Substitutions in a minibinder against a Serratia pilin

The target is Type-1A pilin from Serratia: MGSGNTVTQLACSLNASNIQVPLGDVLATEFTGVGKTLKPKAFNVGLNCDANAKINVSLGGTQSAESSDSSILQLTNAGSAGVAKGVGVQLLYNNTPLKLNQLLALKTSAGGQETFPFTAHYYQTAANITAGSANATATLNISYQ

The starting design is a 66-residue minibinder: PPEEREERRRRNAEIRAQNRRLLEEFERRAAEEAERAREAAERAGGGDYPPLVIYMPGPILPQQED

A model of the two together, with the target as the first chain:
């Protein structure tokens, strides 16, 4: 039954290989306690898919050293002078935080253009916030069943 | 006081400048990484799918002046 080892995988192609999601300026005083989230920004991930492609995603990046929650990303150059402290970044799909390296099934495509809505926001990781640069980088790794 | 306000404005401008520099570096590195991933896929016969890179810039500013 395994003699038909076709290696053709139903898949999609990314509409874009990178996306900028500016979170915008936020005041340190707007963070009122650990777990506070601010500056939610929606963005779309577009794919052009084979019919019946079964689409999965996993989040890549580096977990914040200030949190035990694997959905909280560190800021770029965290720990360096001039970089904010007490805040990380969290990405969500369907209002559910994405955990690093956890596979999430999105859908089986009917073929053609697919659009998946995500959100990013700041997340307060410590009671005391230090102002500074607060950039983050993540990857979304698309895979297929 | 005006001196405190000007100091905050200067600090905020510095943070914005730092963020701009990081964004420019990210864009340069992301393009290089995407090209390397494409070349590797071509050498391997097209097995891997390149990741989508997401960059989320923004500063956290100190207390705003009144």
């Amino acid at each position: 039954m395994g003699s038909g080892n076709t290696v053709t995988q139903l898949a999609c192609s990314l509409n874009a290989s990178n996306i900028q999601v500016p979170l915008g300026d936020v005041l340190a005083t707007e963070f009122t306690g650990v777990g506070k989230t601010l500056k939610p920004k929606a963005f779309n991930v577009g794919l052009n898919c084979d019919a019946n492609a079964k689409i999965n995603v996993s989040l890549g990046g580096t977990q914040s050293a200030e949190s035990s929650d694997s959905s909280i990303l560190q800021l770029t150059n965290a720990g360096s002078a001039g970089v904010a402290k007490g805040v990380g970044v969290q990405l969500l799909y369907n209002n559910t935080p994405l955990k690093l390296n956890q596979l999430l099934a999105l859908k089986t495509s009917a073929g053609g253009q697919e659009t998946f809505p995500f959100t990013a926001h700041y997340y307060q990781t410590a009671a005391n916030i230090t102002a500074g640069s607060a950039n983050a980088t993540a990857t979304l790794n698309i895979s297929y069943q | 006081p005006p001196e405190e306000r000007e100091e905050r404005r200067r600090r905020n401008a510095e943070i914005r400048a730092q963020n701009r520099r990081l964004l420019e570096e990210f864009e340069r590195r992301a393009a290089e990484e995407a090209e390397r991933a494409r070349e590797a896929a071509e050498r391997a016969g097209g097995g891997d799918y390149p990741p989508l890179v997401i960059y989320m810039p923004g500063p956290i500013l100190p207390q705003q002046e009144d």

The site is a groove between target strands, one running through I19 and V21, the other through A136, A138 and L140. A binder strand pairs with both and lays L52, I54, M56 and I60 against largely hydrophobic target residues, while a binder helix rests alongside. All structures and binding changes here are computational predictions, not observations. Each variant is built on and compared with the reference, the best design so far.

Y49F with L52D is predicted to weaken binding. The model cannot place this variant reliably, so its contacts are unknown. In the reference, binder Y49 touches target A11 and Y144, and L52 sits among target L14, I19, V45 and L140. Burying a charged aspartate there is probably costlier than removing a tyrosine hydroxyl.

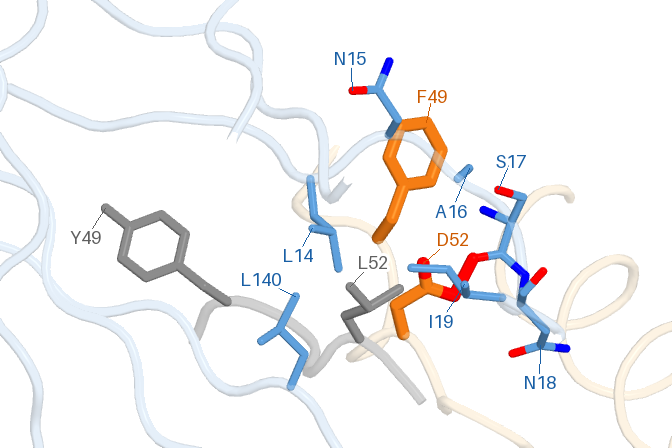
L52D and Y49F near target L14, I19 and L140, with old side chains in gray, new ones in orange and target residues in blue. Here and below, any dashes link polar atoms that lie close in one sampled model; the text follows the consensus of the predictions, so the two can differ.

With P51V and L61S, computed binding goes down, again without a dependable structure. Binder P51 rests on target T139, and L61 on target D25 and L27. Serine offers less nonpolar surface and valine loosens a rigid backbone, so either could be responsible.

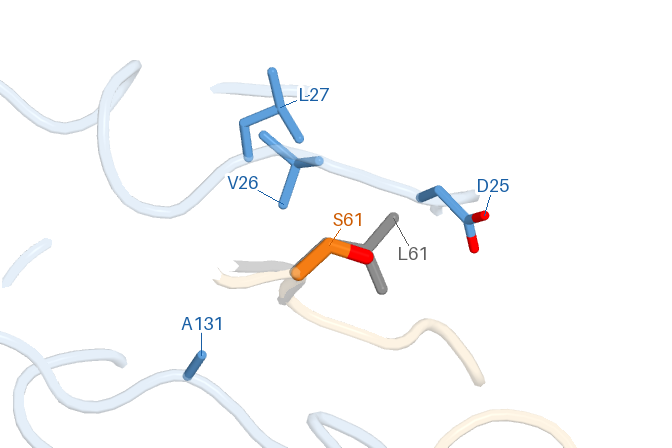
L61S beside target D25, V26 and L27.

The predicted effect of R16Y and V53A is negative, and the binder's placement is uncertain here too. Tyrosine cannot keep the salt bridge from binder R16 to target D25. V53 pairs with target S17 and I19 through its backbone, which alanine could also do, though it favors a strand less.

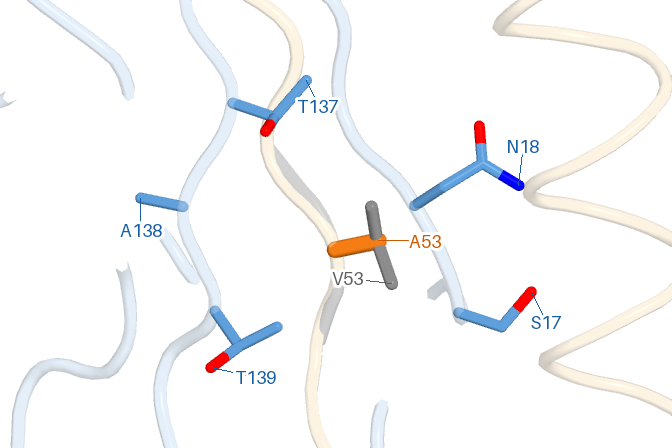
V53A near target S17, N18 and T139.

P50Q together with P57H is predicted to strengthen binding. Binder P50 only grazes target L14, whereas Q50 packs against L10 and L14, hydrogen bonds to Y144 and the C12 backbone, and pairs with I142. H57 adds a hydrogen bond to target Q20 and backbone pairing with V21. Proline lacks a backbone NH, so both substitutions plausibly help complete the strand pairing. This variant becomes the reference.

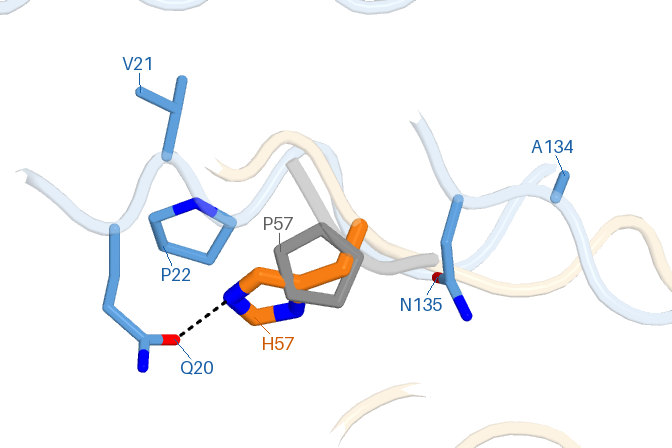
P57H among target Q20, V21, P22 and N135.

Y55M and Q63Y are predicted to be beneficial. Binder M55 keeps the backbone pairing with target I19 and V21 and still touches Q20, but gives up the tyrosine's packing on N18 and T137. Position 63 hardly reaches target L27 before or after. The contacts do not explain the gain, and both substitutions are carried forward.

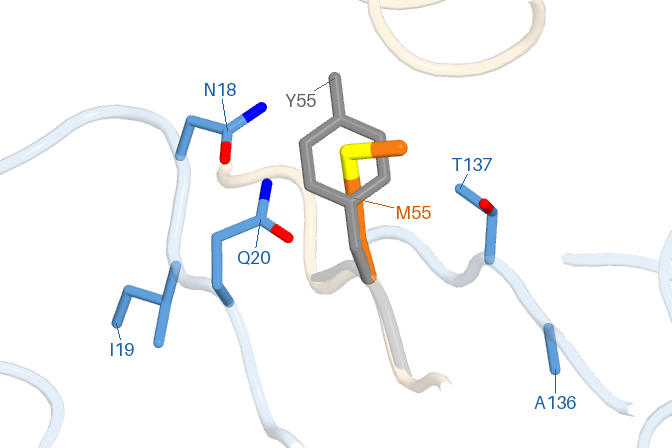
Y55M beside target N18, Q20 and T137.

L22R with Q64P is predicted to be neutral. Binder L22 only skims the target, and arginine finds a hydrogen bond to the target A81 backbone, perhaps too exposed to be worth much. P64 lies on target L27 as glutamine does. The reference stays.

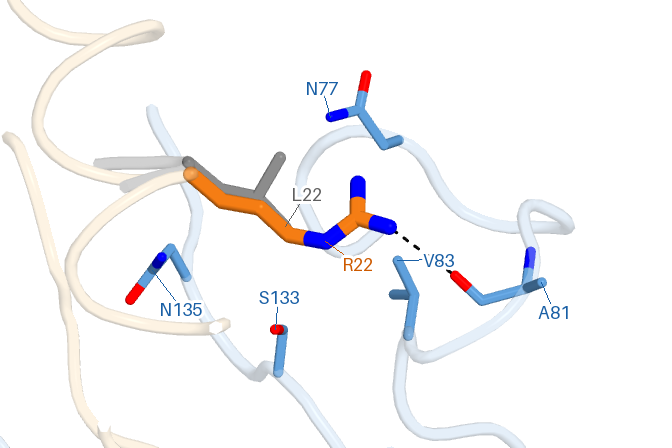
L22R near target N77, A81 and S133.

Computed binding goes down sharply with M55D and G58A. Binder D55 gains hydrogen bonds to target N18, Q20 and T137, which may not repay the cost of stripping water from a charge. A58 brings a methyl group against target L23, G24 and Y122, where glycine has no side chain to fit. Binder H57 also loses its pairing with target G24, which suggests crowding.

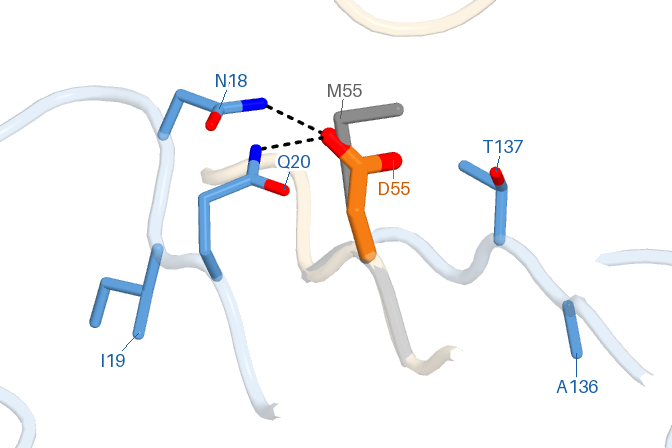
M55D beside target N18, Q20 and T137.

Pairing L22R with A37L leaves computed binding about level. Binder R22 again reaches the target A81 backbone, and now also contacts V83 and S133, while position 37 makes no lasting contact. With either partner, the arginine's added contacts bring no clear predicted gain.

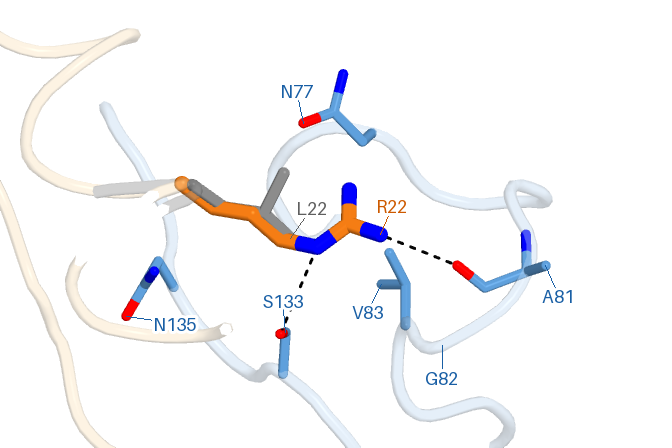
L22R near target A81, V83 and S133.

M55Y and H57P, which restore two starting residues, are predicted to be deleterious. Binder Y55 regains packing on target N18, but P57 loses the hydrogen bond to Q20 and the pairing with V21 and G24. Q50 and Y63 remain, so the identity of 55, 57 or both matters. The lost bonds make proline the more obvious suspect.

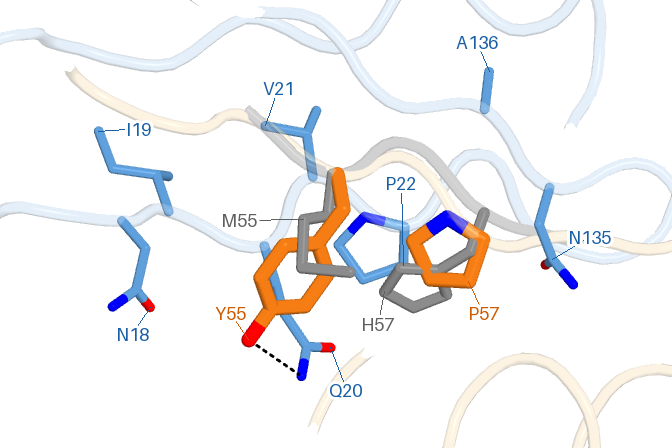
H57P and M55Y along target N18, Q20, V21 and P22.

For I15S with Q50S, the predicted effect is negative. Binder S15 no longer touches target G132. S50 still pairs with target I142 and packs on L14, but loses L10 and the hydrogen bonds to C12 and Y144. Glutamine's reach may therefore matter in addition to its backbone.

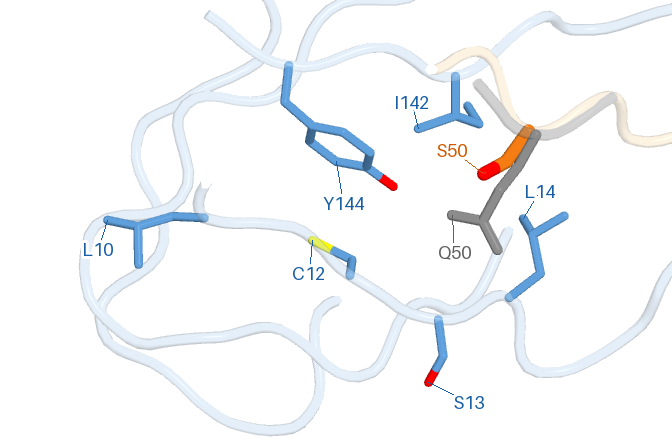
Q50S near target L10, C12, I142 and Y144.

D48G and P59N have little effect on computed binding. Binder position 48 loses its packing on target Y144. N59 keeps the pairing with target V26 and adds hydrogen bonds to G24, D25 and Y122, while binder N19 and F26 lose contacts on the helix. Gains and losses may cancel, and the reference is unchanged.

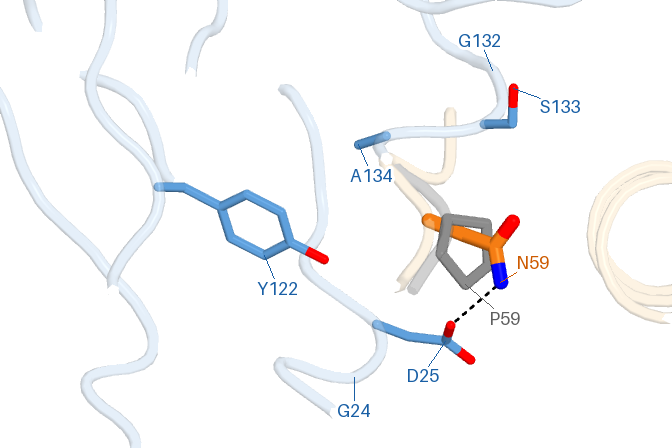
P59N beside target G24, D25 and Y122.

Combining L22Y and Y63R is predicted to weaken binding. Binder Y22 packs on target N77, V83 and S133 and hydrogen bonds to the A81 backbone, while R63 remains as marginal to target L27 as tyrosine. Binder H57 loses its pairing with target G24, but the contacts give no clear cause.

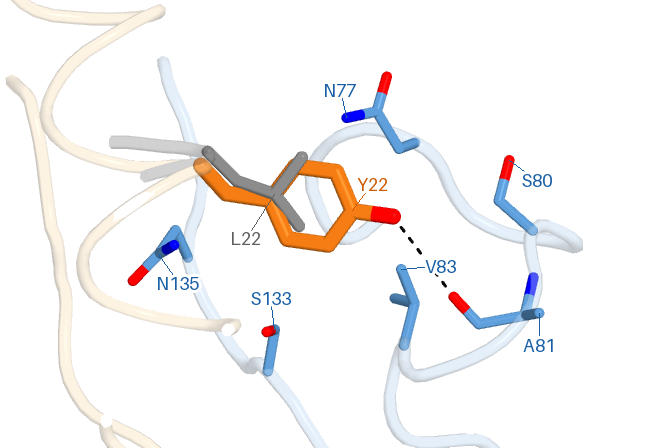
L22Y near target N77, A81, V83 and S133.

The predicted effect of D48M with M56V is neutral. Binder M48 gives up the contact with target Y144. V56 keeps target L23, V89 and A120 and its backbone pairing with A136, but no longer packs on V21, L91 or T137. This part of the groove seems to tolerate a smaller hydrophobic side chain, although M56 stays in the reference.

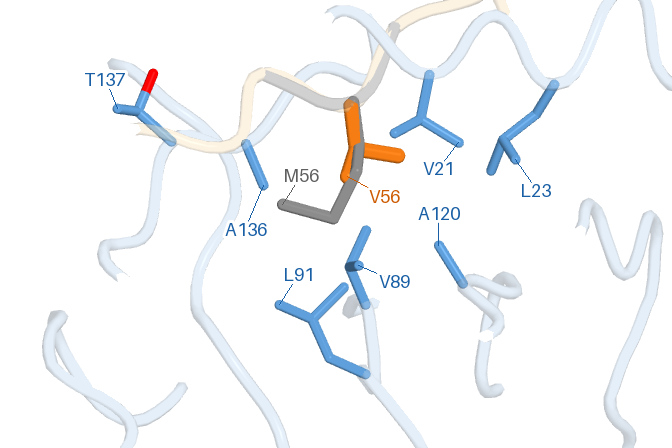
M56V among target V21, L23, V89, L91 and A120.

With Q18E and E27L, computed binding goes up. Binder position 18 goes from faint contact to no persistent contact, and L27 replaces a hydrogen bond to target Q20 with packing. Along the helix, binder L22 gains target S133 and F26 gains N135 and A136, while I15 and N19 lose contacts. The helix may be settling into a better position, though neither substitution can be credited alone. This is the new reference.

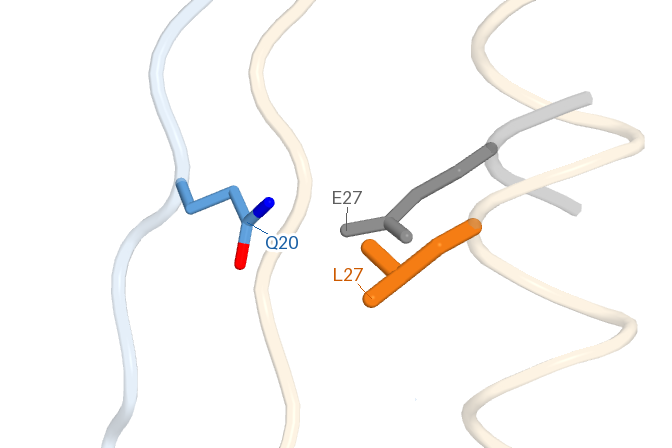
E27L beside target Q20.

G58Y with Y63I is predicted to be strongly deleterious. Binder Y58 keeps the glycine's backbone bonds but presses on target P22, G24 and D25, and neighboring P59 loses both its packing on D25 and its pairing with V26. I63 remains peripheral. As with alanine, a side chain at 58 appears to disturb the adjacent strand pairing.

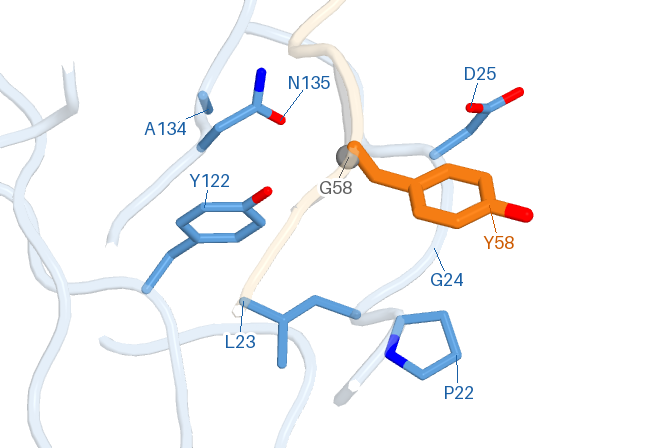
G58Y among target P22, G24, D25 and Y122.

Q50A and I60L are predicted to weaken binding greatly. Binder A50 loses the bonds to target C12, I142 and Y144 and only brushes L14. L60 stays among target V26, F31 and A84 but trades V87 and A134 for I129, suggesting a different fit in the pocket. Both ends of the strand change, so the loss cannot be apportioned.

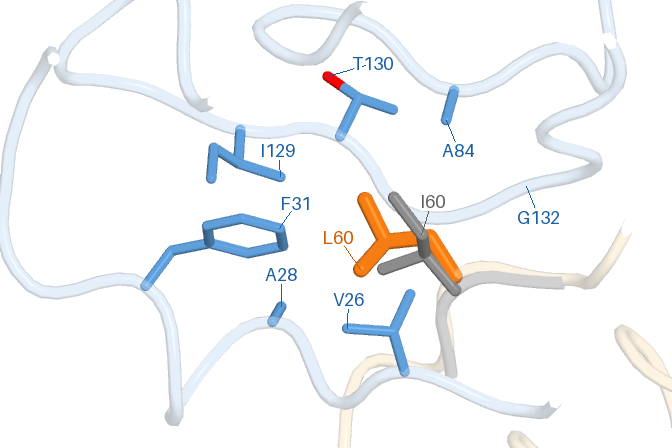
I60L among target V26, F31, A84 and I129.

D48G with Q64P leaves computed binding essentially unchanged. Binder position 48 has only fleeting contacts either way, and P64 preserves the packing on target L27. Both substitutions also appear in earlier neutral variants, so these loop positions look permissive.

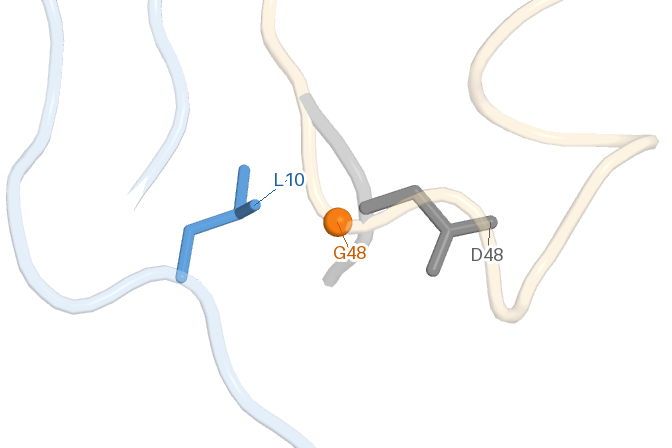
D48G near target L10.

The predicted effect of L23H and Y63V is strongly negative. Binder L23 scarcely meets the target, whereas H23 packs against and hydrogen bonds to target Q20. Binder M55 loses its own contact with Q20, and L22 and F26 lose S133 and N135, respectively. Histidine may be intruding on a well-packed patch. V63 hardly touches the target, but an effect of losing tyrosine cannot be excluded.

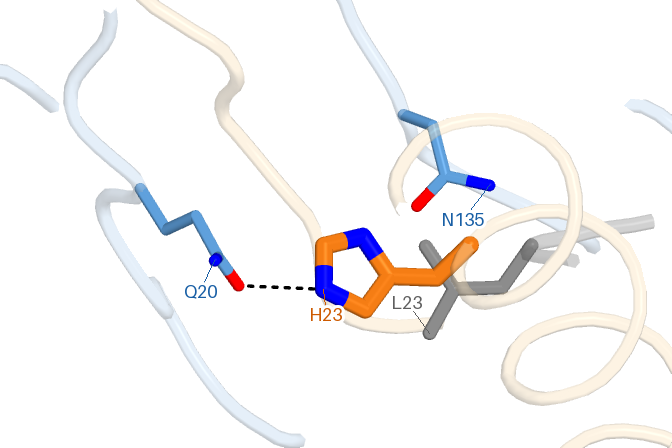
L23H near target Q20 and N135.

G46M with I54L is predicted to be deleterious. Binder position 46 stays clear of the target, and L54 meets the same target I19, F43, L91 and L140 as isoleucine, though binder M56 loses target A120. The contacts explain little. Isoleucine's branching may suit the strand better, or the loop may need glycine's flexibility.

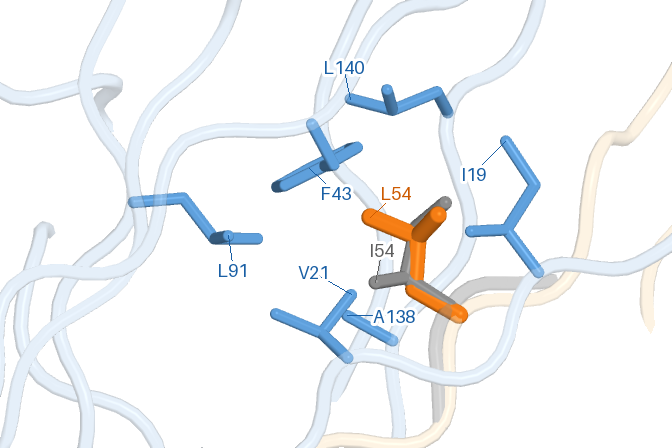
I54L among target I19, F43, L91 and L140.

The best design overall carries Q18E, E27L, P50Q, Y55M, P57H and Q63Y, and its computed binding is far stronger than that of the start, with a confidently modelled interface: PPEEREERRRRNAEIRAENRRLLEEFLRRAAEEAERAREAAERAGGGDYQPLVIMMHGPILPYQED

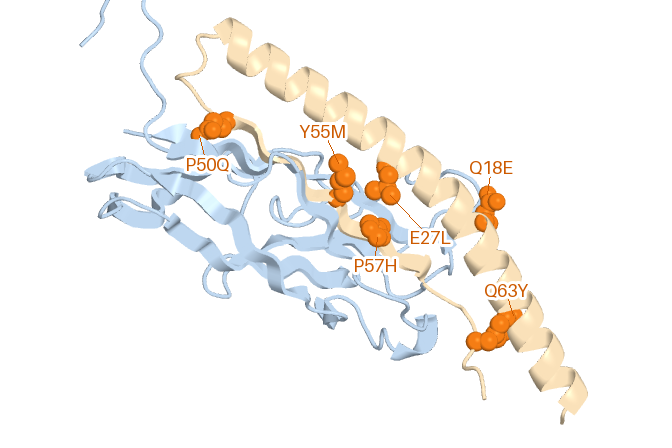
The final complex, with the target in pale blue, the binder in pale orange and side chains that differ from the start as orange spheres.

Since substitutions come in pairs, preferences at single positions remain inferences. The predictions favor a binder strand that pairs with both edges of the groove and fills it with hydrophobic side chains: leucine at 52, isoleucine at 54 and 60, and methionine or valine at 56. They favor glutamine at 50, reaching target C12 and Y144, histidine at 57, bonding to target Q20, methionine at 55 and glycine at 58. On the binder helix, the favored design keeps R16 against target D25, F26 on the target strand around A136, and leucines at 23 and 27, the latter packing on target Q20. Binder positions 48 and 64 appear flexible in what they accept, while tyrosine at 63 is the cautious choice despite its slight contact.

The predictions argue against aspartate at binder positions 52 or 55, proline at 50 or 57, a short side chain at 50, any side chain at 58 and histidine at 23. Even exchanging isoleucine for leucine in the groove accompanies weaker computed binding, and an added hydrogen bond does not by itself signal a better design.